The target is a bacterial protein annotated as "Pathogenicity locus".

Target sequence: MYHKDFQRIPGVGKSIARDLWDLGYRSTSDLRCQDPEDMYARLCLIRGGRLDRCLLYVFRCAVYFASETAHDPDLLKWWNWKD

Starting nanobody, numbered sequentially along the chain: QVQLQESGGGLVQAGGSLRLSCAASGGTRSPGTMAWFRQAPGKAREFAAGINLVYGKTDYEDSVKGRFTISRDNAKNTMYLQMNSLKPEDTAVYYCAATEDFGRLRGAPEEDYDYWGKGTQVTVSS

The predicted pose of the binder on its target:
């Protein structure tokens, strides 16, 4: 039920939409210009431990998605944001 | 919209084997996680096995480890659950579930899964 708007983001289902809500975000546009490393770190604190690193890759993709008006299809694949 | 269809359920004697299939159809933007849940009579639905579709990581409920194997056929968009050494306690309706995010596998609540099949009955007789 939380935030169907977030679920428009590639790789974001109900679980990650709840993560974004818990980070204080209320819409996809709120992700614009945000720092994925900071988002990951803050969520780890909220959850009380280290989270799967794939979450960081999804956050990188999500910030890209929200920050650009036109998107490269390859950059909408969150796993391509792996370092 | 993703649709999930289970098959392969049935009646089997204790010690026997079954292979469940879950066929996924319909478009989704990115692969995520698929899982099998099961619901025994009078009990809550619980996680049995799951697979991360990007990295192939698997996880299992403790009571099925070593007996159940989850796998995926990349070419057919189908997930399988091989169930060996079946026990009467494995009797349940088995549900295929999926989510677009990468999922957390074991420990993830069923509310985190976006899509569900109708279930297939597995009955293990003694």
């Amino acid at each position: 039920m939380y935030h169907k708007d977030f679920q428009r983001i590639p790789g974001v289902g109900k679980s990650i939409a709840r993560d974004l809500w818990d980070l204080g975000y209320r819409s996809t546009s709120d992700l614009r210009c945000q720092d994925p490393e900071d988002m990951y770190a803050r969520l780890c604190l909220i959850r009380g431990g280290r989270l799967d690193r794939c979450l960081l890759y999804v956050f990188r993709c999500a910030v890209y998605f929200a920050s650009e008006t036109a998107h490269d299809p390859d950059l909408l694949k969150w796993w391509n944001w792996k370092d | 919209q993703v649709q999930l269809q289970e098959s392969g359920g049935g009646l089997v004697q204790a010690g026997g084997s079954l292979r469940l299939s879950c066929a996924a159809s319909g478009g989704t933007r990115s692969p995520g996680t698929m899982a099998w849940f099961r619901q025994a009579p009078g009990k809550a639905r619980e996680f049995a096995a799951g697979i991360n579709l990007v990295y192939g990581k698997t996880d299992y409920e403790d009571s099925v480890k070593g007996r159940f194997t989850i796998s995926r056929d990349n070419a057919k968009n189908t997930m399988y659950l091989q169930m060996n050494s079946l026990k009467p306690e494995d009797t349940a309706v088995y549900y295929c579930a999926a989510t677009e995010d990468f999922g957390r596998l074991r420990g993830a609540p069923e509310e985190d899964y976006d899509y569900w099949g109708k279930g297939t009955q597995v009955t293990v007789s003694s």

All structures, and all gains and losses in binding, are computational estimates rather than measurements.

## Round 1: E100Q and F102A

By the model's reckoning, the variant with E100Q and F102A in CDR3 is a far stronger binder than the starting nanobody, and it becomes the parent sequence. Binder Glu100 only grazes the target, whereas Gln100 hydrogen-bonds to the backbone of target Gln7 and Val12. Binder Ala102 gives up most of the phenylalanine's hydrophobic contacts but keeps target Trp78 and gains a backbone-to-backbone hydrogen bond with target Gly11. The backbone of binder Pro31 also gains a bond to Trp78. An amide donor and a smaller side chain may let CDR3 settle against the target loop, although their contributions cannot be separated.

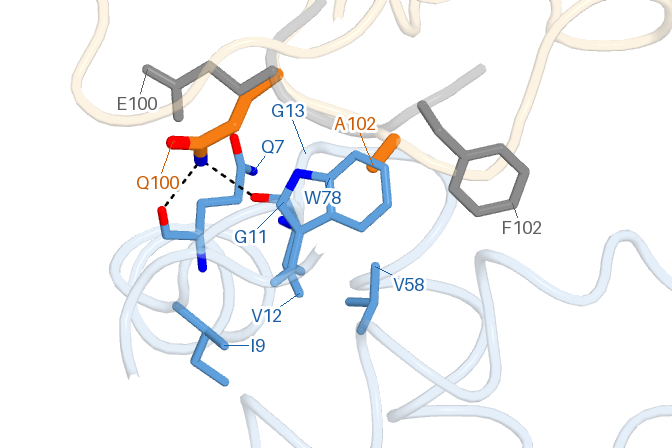
E100Q and F102A near target Gln7, Gly11, Val12 and Trp78, with old side chains in gray, new ones in orange and target residues in blue. Each close-up shows one of several predicted models, with close polar atoms joined by dashes; the discussion ignores those that don't recur across predictions.

## Round 2: D114L

Relative to the parent sequence, D114L in CDR3 is predicted to disfavor complex formation, and it is not kept. Binder Asp114 forms a salt bridge with target Lys14. Leucine still rests against that lysine but cannot complement its charge, and the nonpolar contact appears to be a poor exchange.

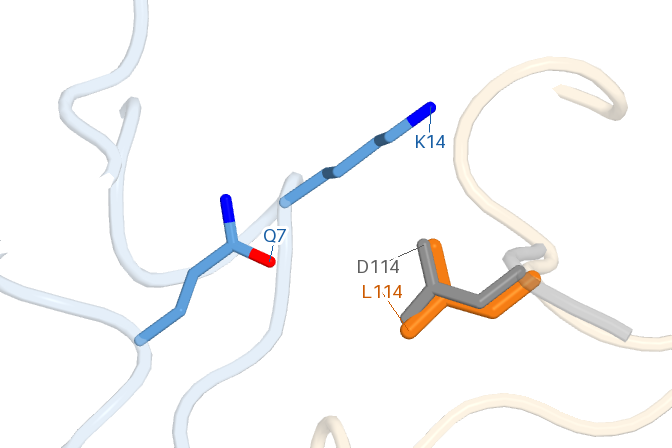
D114L beside target Gln7 and Lys14.

## Round 3: Y55F

With Y55F in CDR2, the modelled complex is tighter than that of the parent sequence, and the edit is carried forward. Binder Tyr55 contacts target Cys54 and Trp78, while Phe55 also reaches target Tyr57, Trp79 and Lys82. Removing the hydroxyl probably lets the ring fit more closely into this largely aromatic patch.

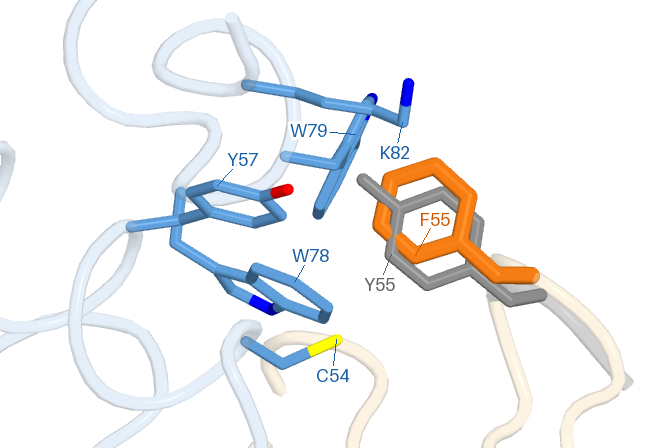
Y55F among target Cys54, Tyr57, Trp78, Trp79 and Lys82.

## Round 4: Q100T and P109R

The variant with Q100T and P109R in CDR3 is computed to be a far weaker binder than the parent sequence and is discarded. Binder Thr100 loses the glutamine's hydrogen bonds to the backbone of target Gln7 and Val12, presumably because it is too short. Binder Pro109 makes little contact, whereas Arg109 brings a positive charge close to target Arg18. Either the lost bonds or the repulsion could account for the decline.

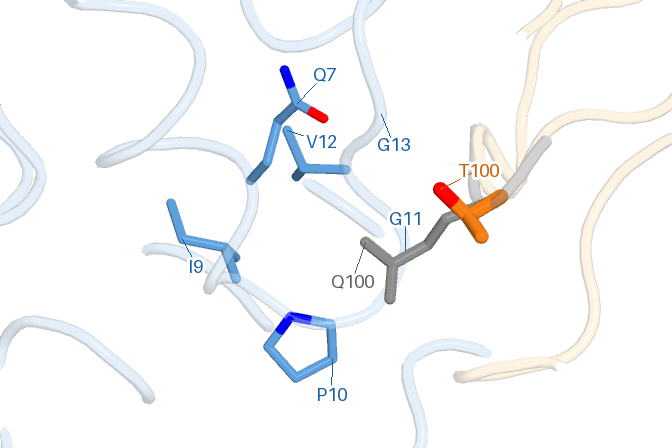
Q100T beside target Gln7 and the loop from Ile9 to Gly13.

## Round 5: D101T, G103Y, G107L and D112A

Together, the CDR3 edits D101T, G103Y, G107L and D112A are predicted to strongly disfavor complex formation, so the parent sequence stands. The variant cannot be placed reliably on the target, leaving only the old contacts as a guide. Binder Asp101 hydrogen-bonds to the target backbone from Gly13 to Ile16, and binder Asp112 forms a salt bridge with target Arg18. Removing both carboxylates is a plausible cause, though bulk in place of the two glycines may contribute.

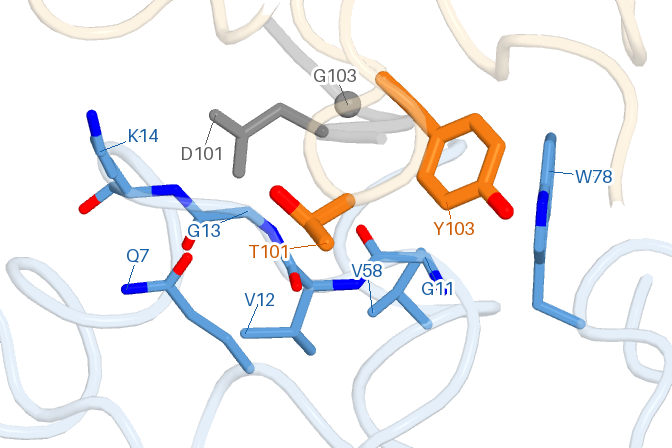
D101T and G103Y, with the variant laid onto the parent's pose, near target Gly11 to Lys14, Val58 and Trp78.

## Round 6: S30Y and R104H

The complex with S30Y in CDR1 and R104H in CDR3 is expected to be tighter than that of the parent sequence, and both edits are retained. Binder Ser30 scarcely reaches the target, but Tyr30 lies against target Pro10, Leu76, Lys77 and Trp79. Binder Arg104 pairs with target Asp19 while sitting close to target Arg18 and Arg47, whereas histidine hydrogen-bonds to Asp19 without that crowding of like charges. Both added packing and reduced repulsion may help.

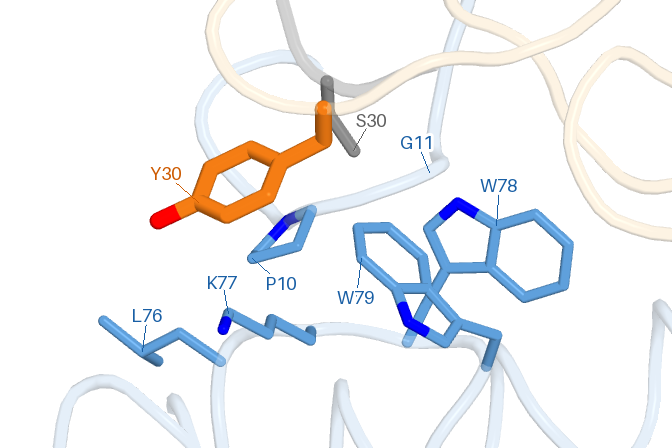
S30Y near target Pro10, Leu76, Lys77 and Trp79.

## Round 7: G103S and P109Y

By the model's reckoning, G103S and P109Y in CDR3 give a far weaker binder than the parent sequence, and neither is kept. Binder Ser103 contacts target Asp52, which the glycine only brushes, and binder Tyr109 finds no steady partner. Elsewhere, binder Asp112 loses its hydrogen bond to target Ser15. These modest changes do not explain so large a drop; glycine and proline may instead be needed to shape the loop.

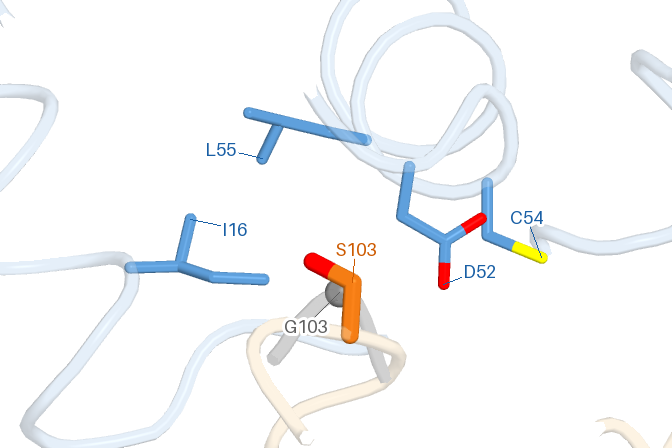
G103S near target Ile16, Asp52, Cys54 and Leu55.

## Round 8: D101E and A102L

Relative to the parent sequence, D101E and A102L are computed to strongly disfavor complex formation and are dropped. Binder Asp101 bonds to the backbone of target Gly13, Ser15 and Ile16 at the start of a helix, where exposed NH groups suit a carboxylate. The longer glutamate bonds to target Gly11 instead. Binder Leu102 reaches target Cys54 and Val58 but loses the alanine's backbone bond to Gly11. The extra hydrophobic contact apparently cannot offset the disrupted hydrogen bonds.

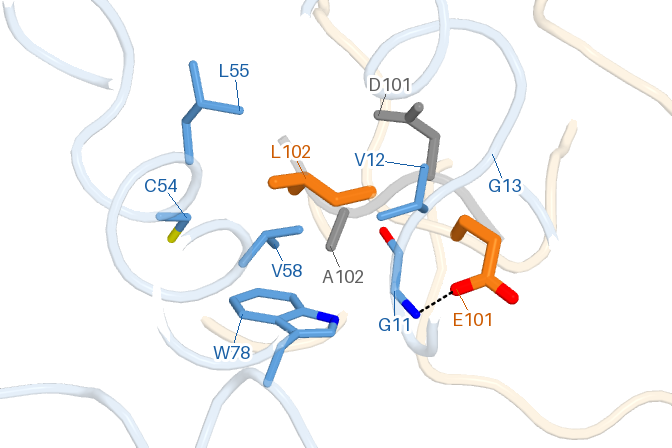
D101E and A102L near target Gly11 to Gly13, Cys54, Val58 and Trp78.

## Round 9: Q100H, A102V, H104L and D114I

With Q100H, A102V, H104L and D114I, the predicted complex is far less tight, and the parent sequence is unchanged. No dependable binding geometry emerges. The edits remove the side chains that bond to target Gln7, Val12, Asp19 and Lys14, and put a branched residue where alanine meets target Gly11. The loss cannot be assigned to any one of them.

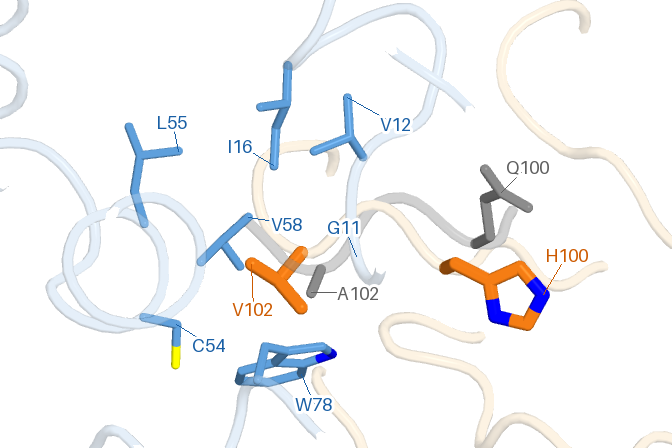
A102V and Q100H with target Gly11, Val12, Ile16, Val58 and Trp78.

## Round 10: F55Y, Q100E, D101E and H104R

The model rates the variant with F55Y, Q100E, D101E and H104R a far weaker binder than the parent sequence, and it is set aside. Binder Tyr55 gains a bond to the backbone of target Trp79 but loses target Tyr57. Binder Glu100 lacks the glutamine's backbone bonds, and binder Arg104 again approaches target Arg47. This time binder Glu101 keeps the bonds to target Ser15 and Ile16, though not Gly13, so the three reversions may bear much of the cost.

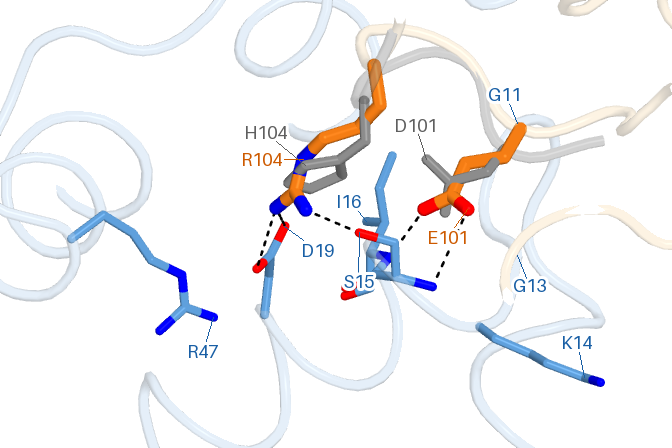
D101E and H104R near target Gly13 to Ile16, Asp19 and Arg47.

## Round 11: D114F

Relative to the parent sequence, D114F is predicted to strongly disfavor complex formation and is not adopted. The ring contacts target Gln7 and Lys14, replacing the salt bridge to that lysine, while binder Tyr30 loses contact with target Lys77 and Trp79. As with leucine, a bulky hydrophobic side chain seems ill suited to this polar site, and it may also shift the binder.

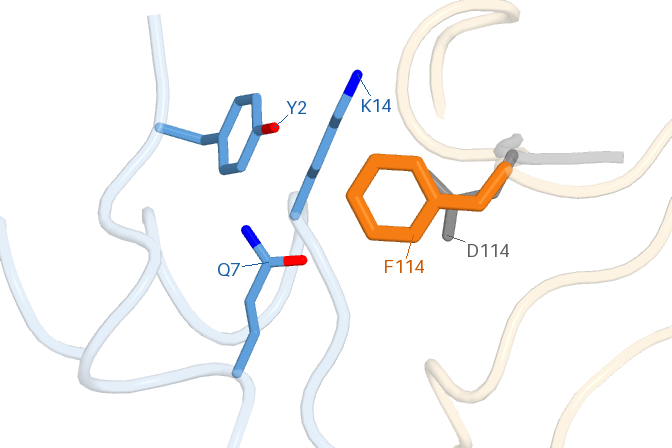
D114F beside target Tyr2, Gln7 and Lys14.

## Round 12: Q100Y and D101N

The complex with Q100Y and D101N is computed to be far less tight than that of the parent sequence, and both edits are rejected. The variant's placement is uncertain. Asparagine preserves the size of binder Asp101 but lacks the charge that suits the start of the target helix, and tyrosine is unlikely to reproduce the bonds that binder Gln100 makes to the target backbone.

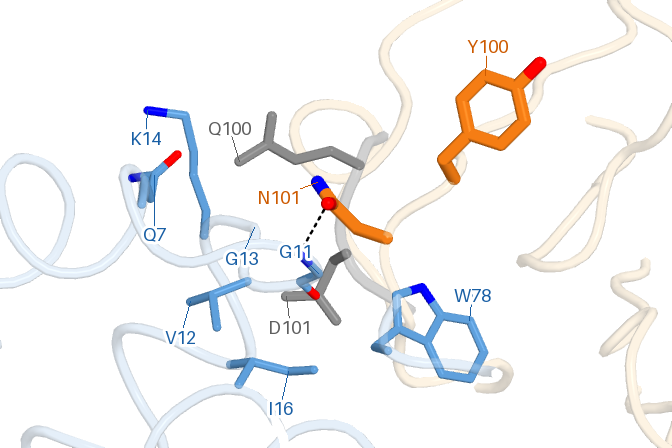
D101N and Q100Y with target Gln7, Gly11 to Lys14 and Ile16.

## Round 13: Y30L, N52V, K57R and D101Y

By the model's estimate, Y30L, N52V, K57R and D101Y give a far weaker binder than the parent sequence, and none is kept. The new contacts cannot be modelled with confidence. In the parent's CDR2, Asn52 touches the target only lightly and Lys57 pairs with target Asp52, a role arginine could in principle fill. Replacing binder Asp101 with a large neutral ring is a likelier cause, perhaps compounded by losing the ring of binder Tyr30.

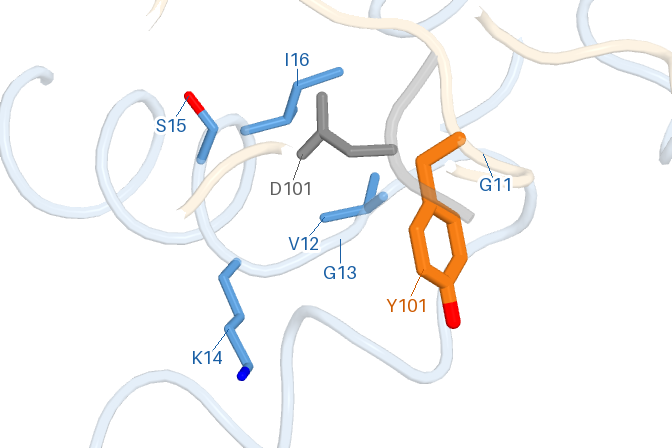
D101Y with target residues Gly11 to Ile16.

## Round 14: P31D and F55L

Compared with the parent sequence, P31D in CDR1 and F55L in CDR2 are expected to disfavor complex formation and are not retained. Binder Asp31 preserves the proline's backbone bond to target Trp78 and its contact with target Trp79. Binder Leu55, however, keeps only Trp78 from the patch that phenylalanine covers, and binder Tyr30 loses most of its packing. Poorer coverage of this surface probably underlies the decline.

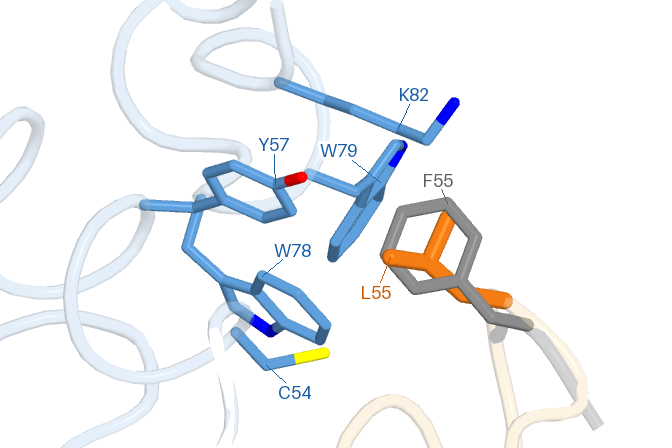
F55L among target Cys54, Tyr57, Trp78, Trp79 and Lys82.

## Round 15: Y30V, Q100Y, G103W and D112H

With Y30V, Q100Y, G103W and D112H, the modelled complex is far less tight, so the parent sequence remains. The variant has no well-defined position on the target. It gives up the ring that lies against target Pro10 and Trp79, the amide that bonds to target Gln7 and Val12, and the charge that pairs with target Arg18. Tryptophan in place of glycine may also distort CDR3.

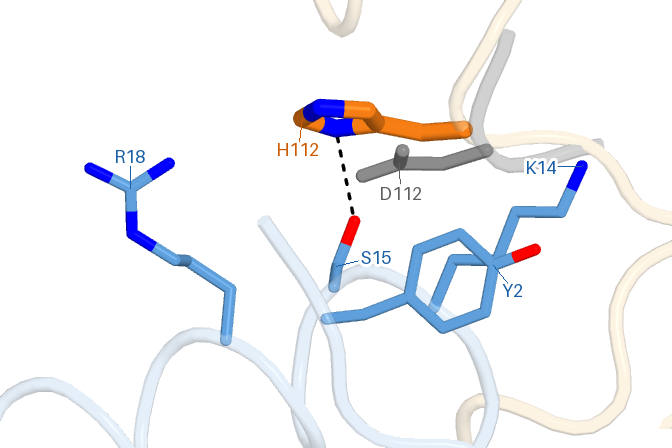
D112H with target Tyr2, Lys14, Ser15 and Arg18.

## Round 16: K57Q, G107N, A108I and D114P

By the model's reckoning, the variant with K57Q, G107N, A108I and D114P is a stronger binder than the parent sequence, and all four edits are kept. Their own contacts do not explain the gain: binder Gln57 and Pro114 forgo salt bridges with target Asp52 and Lys14, respectively, and binder positions 107 and 108 still make little or no contact. Elsewhere, binder Asp101 gains a bond to the backbone of target Lys14, and binder His104 exchanges contact with target Ser15 for target Leu55 and a backbone hydrogen bond to Asp52. The edits may therefore act by reshaping CDR3.

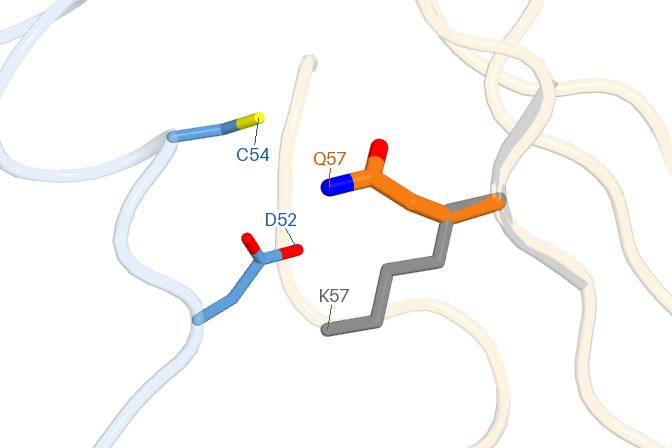
K57Q beside target Asp52 and Cys54.

## The resulting design

The round 16 variant is the best overall and is predicted to bind far more strongly than the starting nanobody. It carries S30Y, Y55F, K57Q, E100Q, F102A, R104H, G107N, A108I and D114P.

Final sequence: QVQLQESGGGLVQAGGSLRLSCAASGGTRYPGTMAWFRQAPGKAREFAAGINLVFGQTDYEDSVKGRFTISRDNAKNTMYLQMNSLKPEDTAVYYCAATQDAGHLRNIPEEDYPYWGKGTQVTVSS

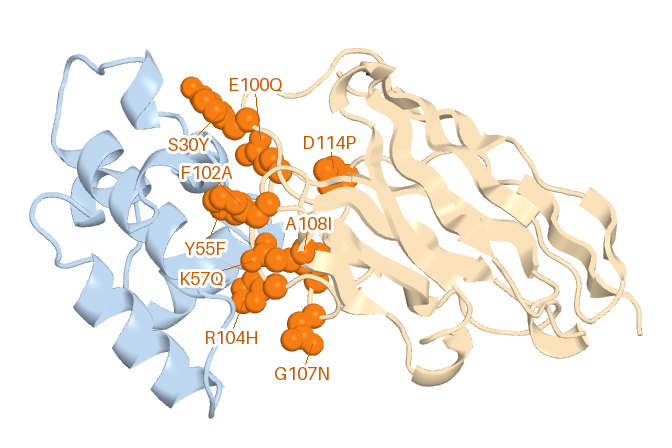
The whole final complex, with the target in pale blue, the binder in pale orange and side chains that differ from the start as orange spheres.

The predictions favor a CDR3 that hydrogen-bonds to the target backbone between Gln7 and Ile16, using a long neutral amide at binder position 100, aspartate at 101 and a small residue such as alanine at 102. Alongside these, binder His104 bonds to target Asp19 and binder Asp112 pairs with target Arg18. On the patch around target Trp78 and Trp79, they favor aromatic side chains, with binder Tyr30 and Phe55 supported by binder Pro31 and Val54.

Every variant that replaces binder Asp101 or Gln100, or enlarges binder Ala102 or Gly103, is predicted to bind far more weakly, though always in combination with other edits. The same holds for replacing binder Pro109. The predictions also argue against positive charge near target Arg18 and Arg47, and against leucine or phenylalanine at binder position 114. The salt bridge at that position appears dispensable, since the best design has proline there.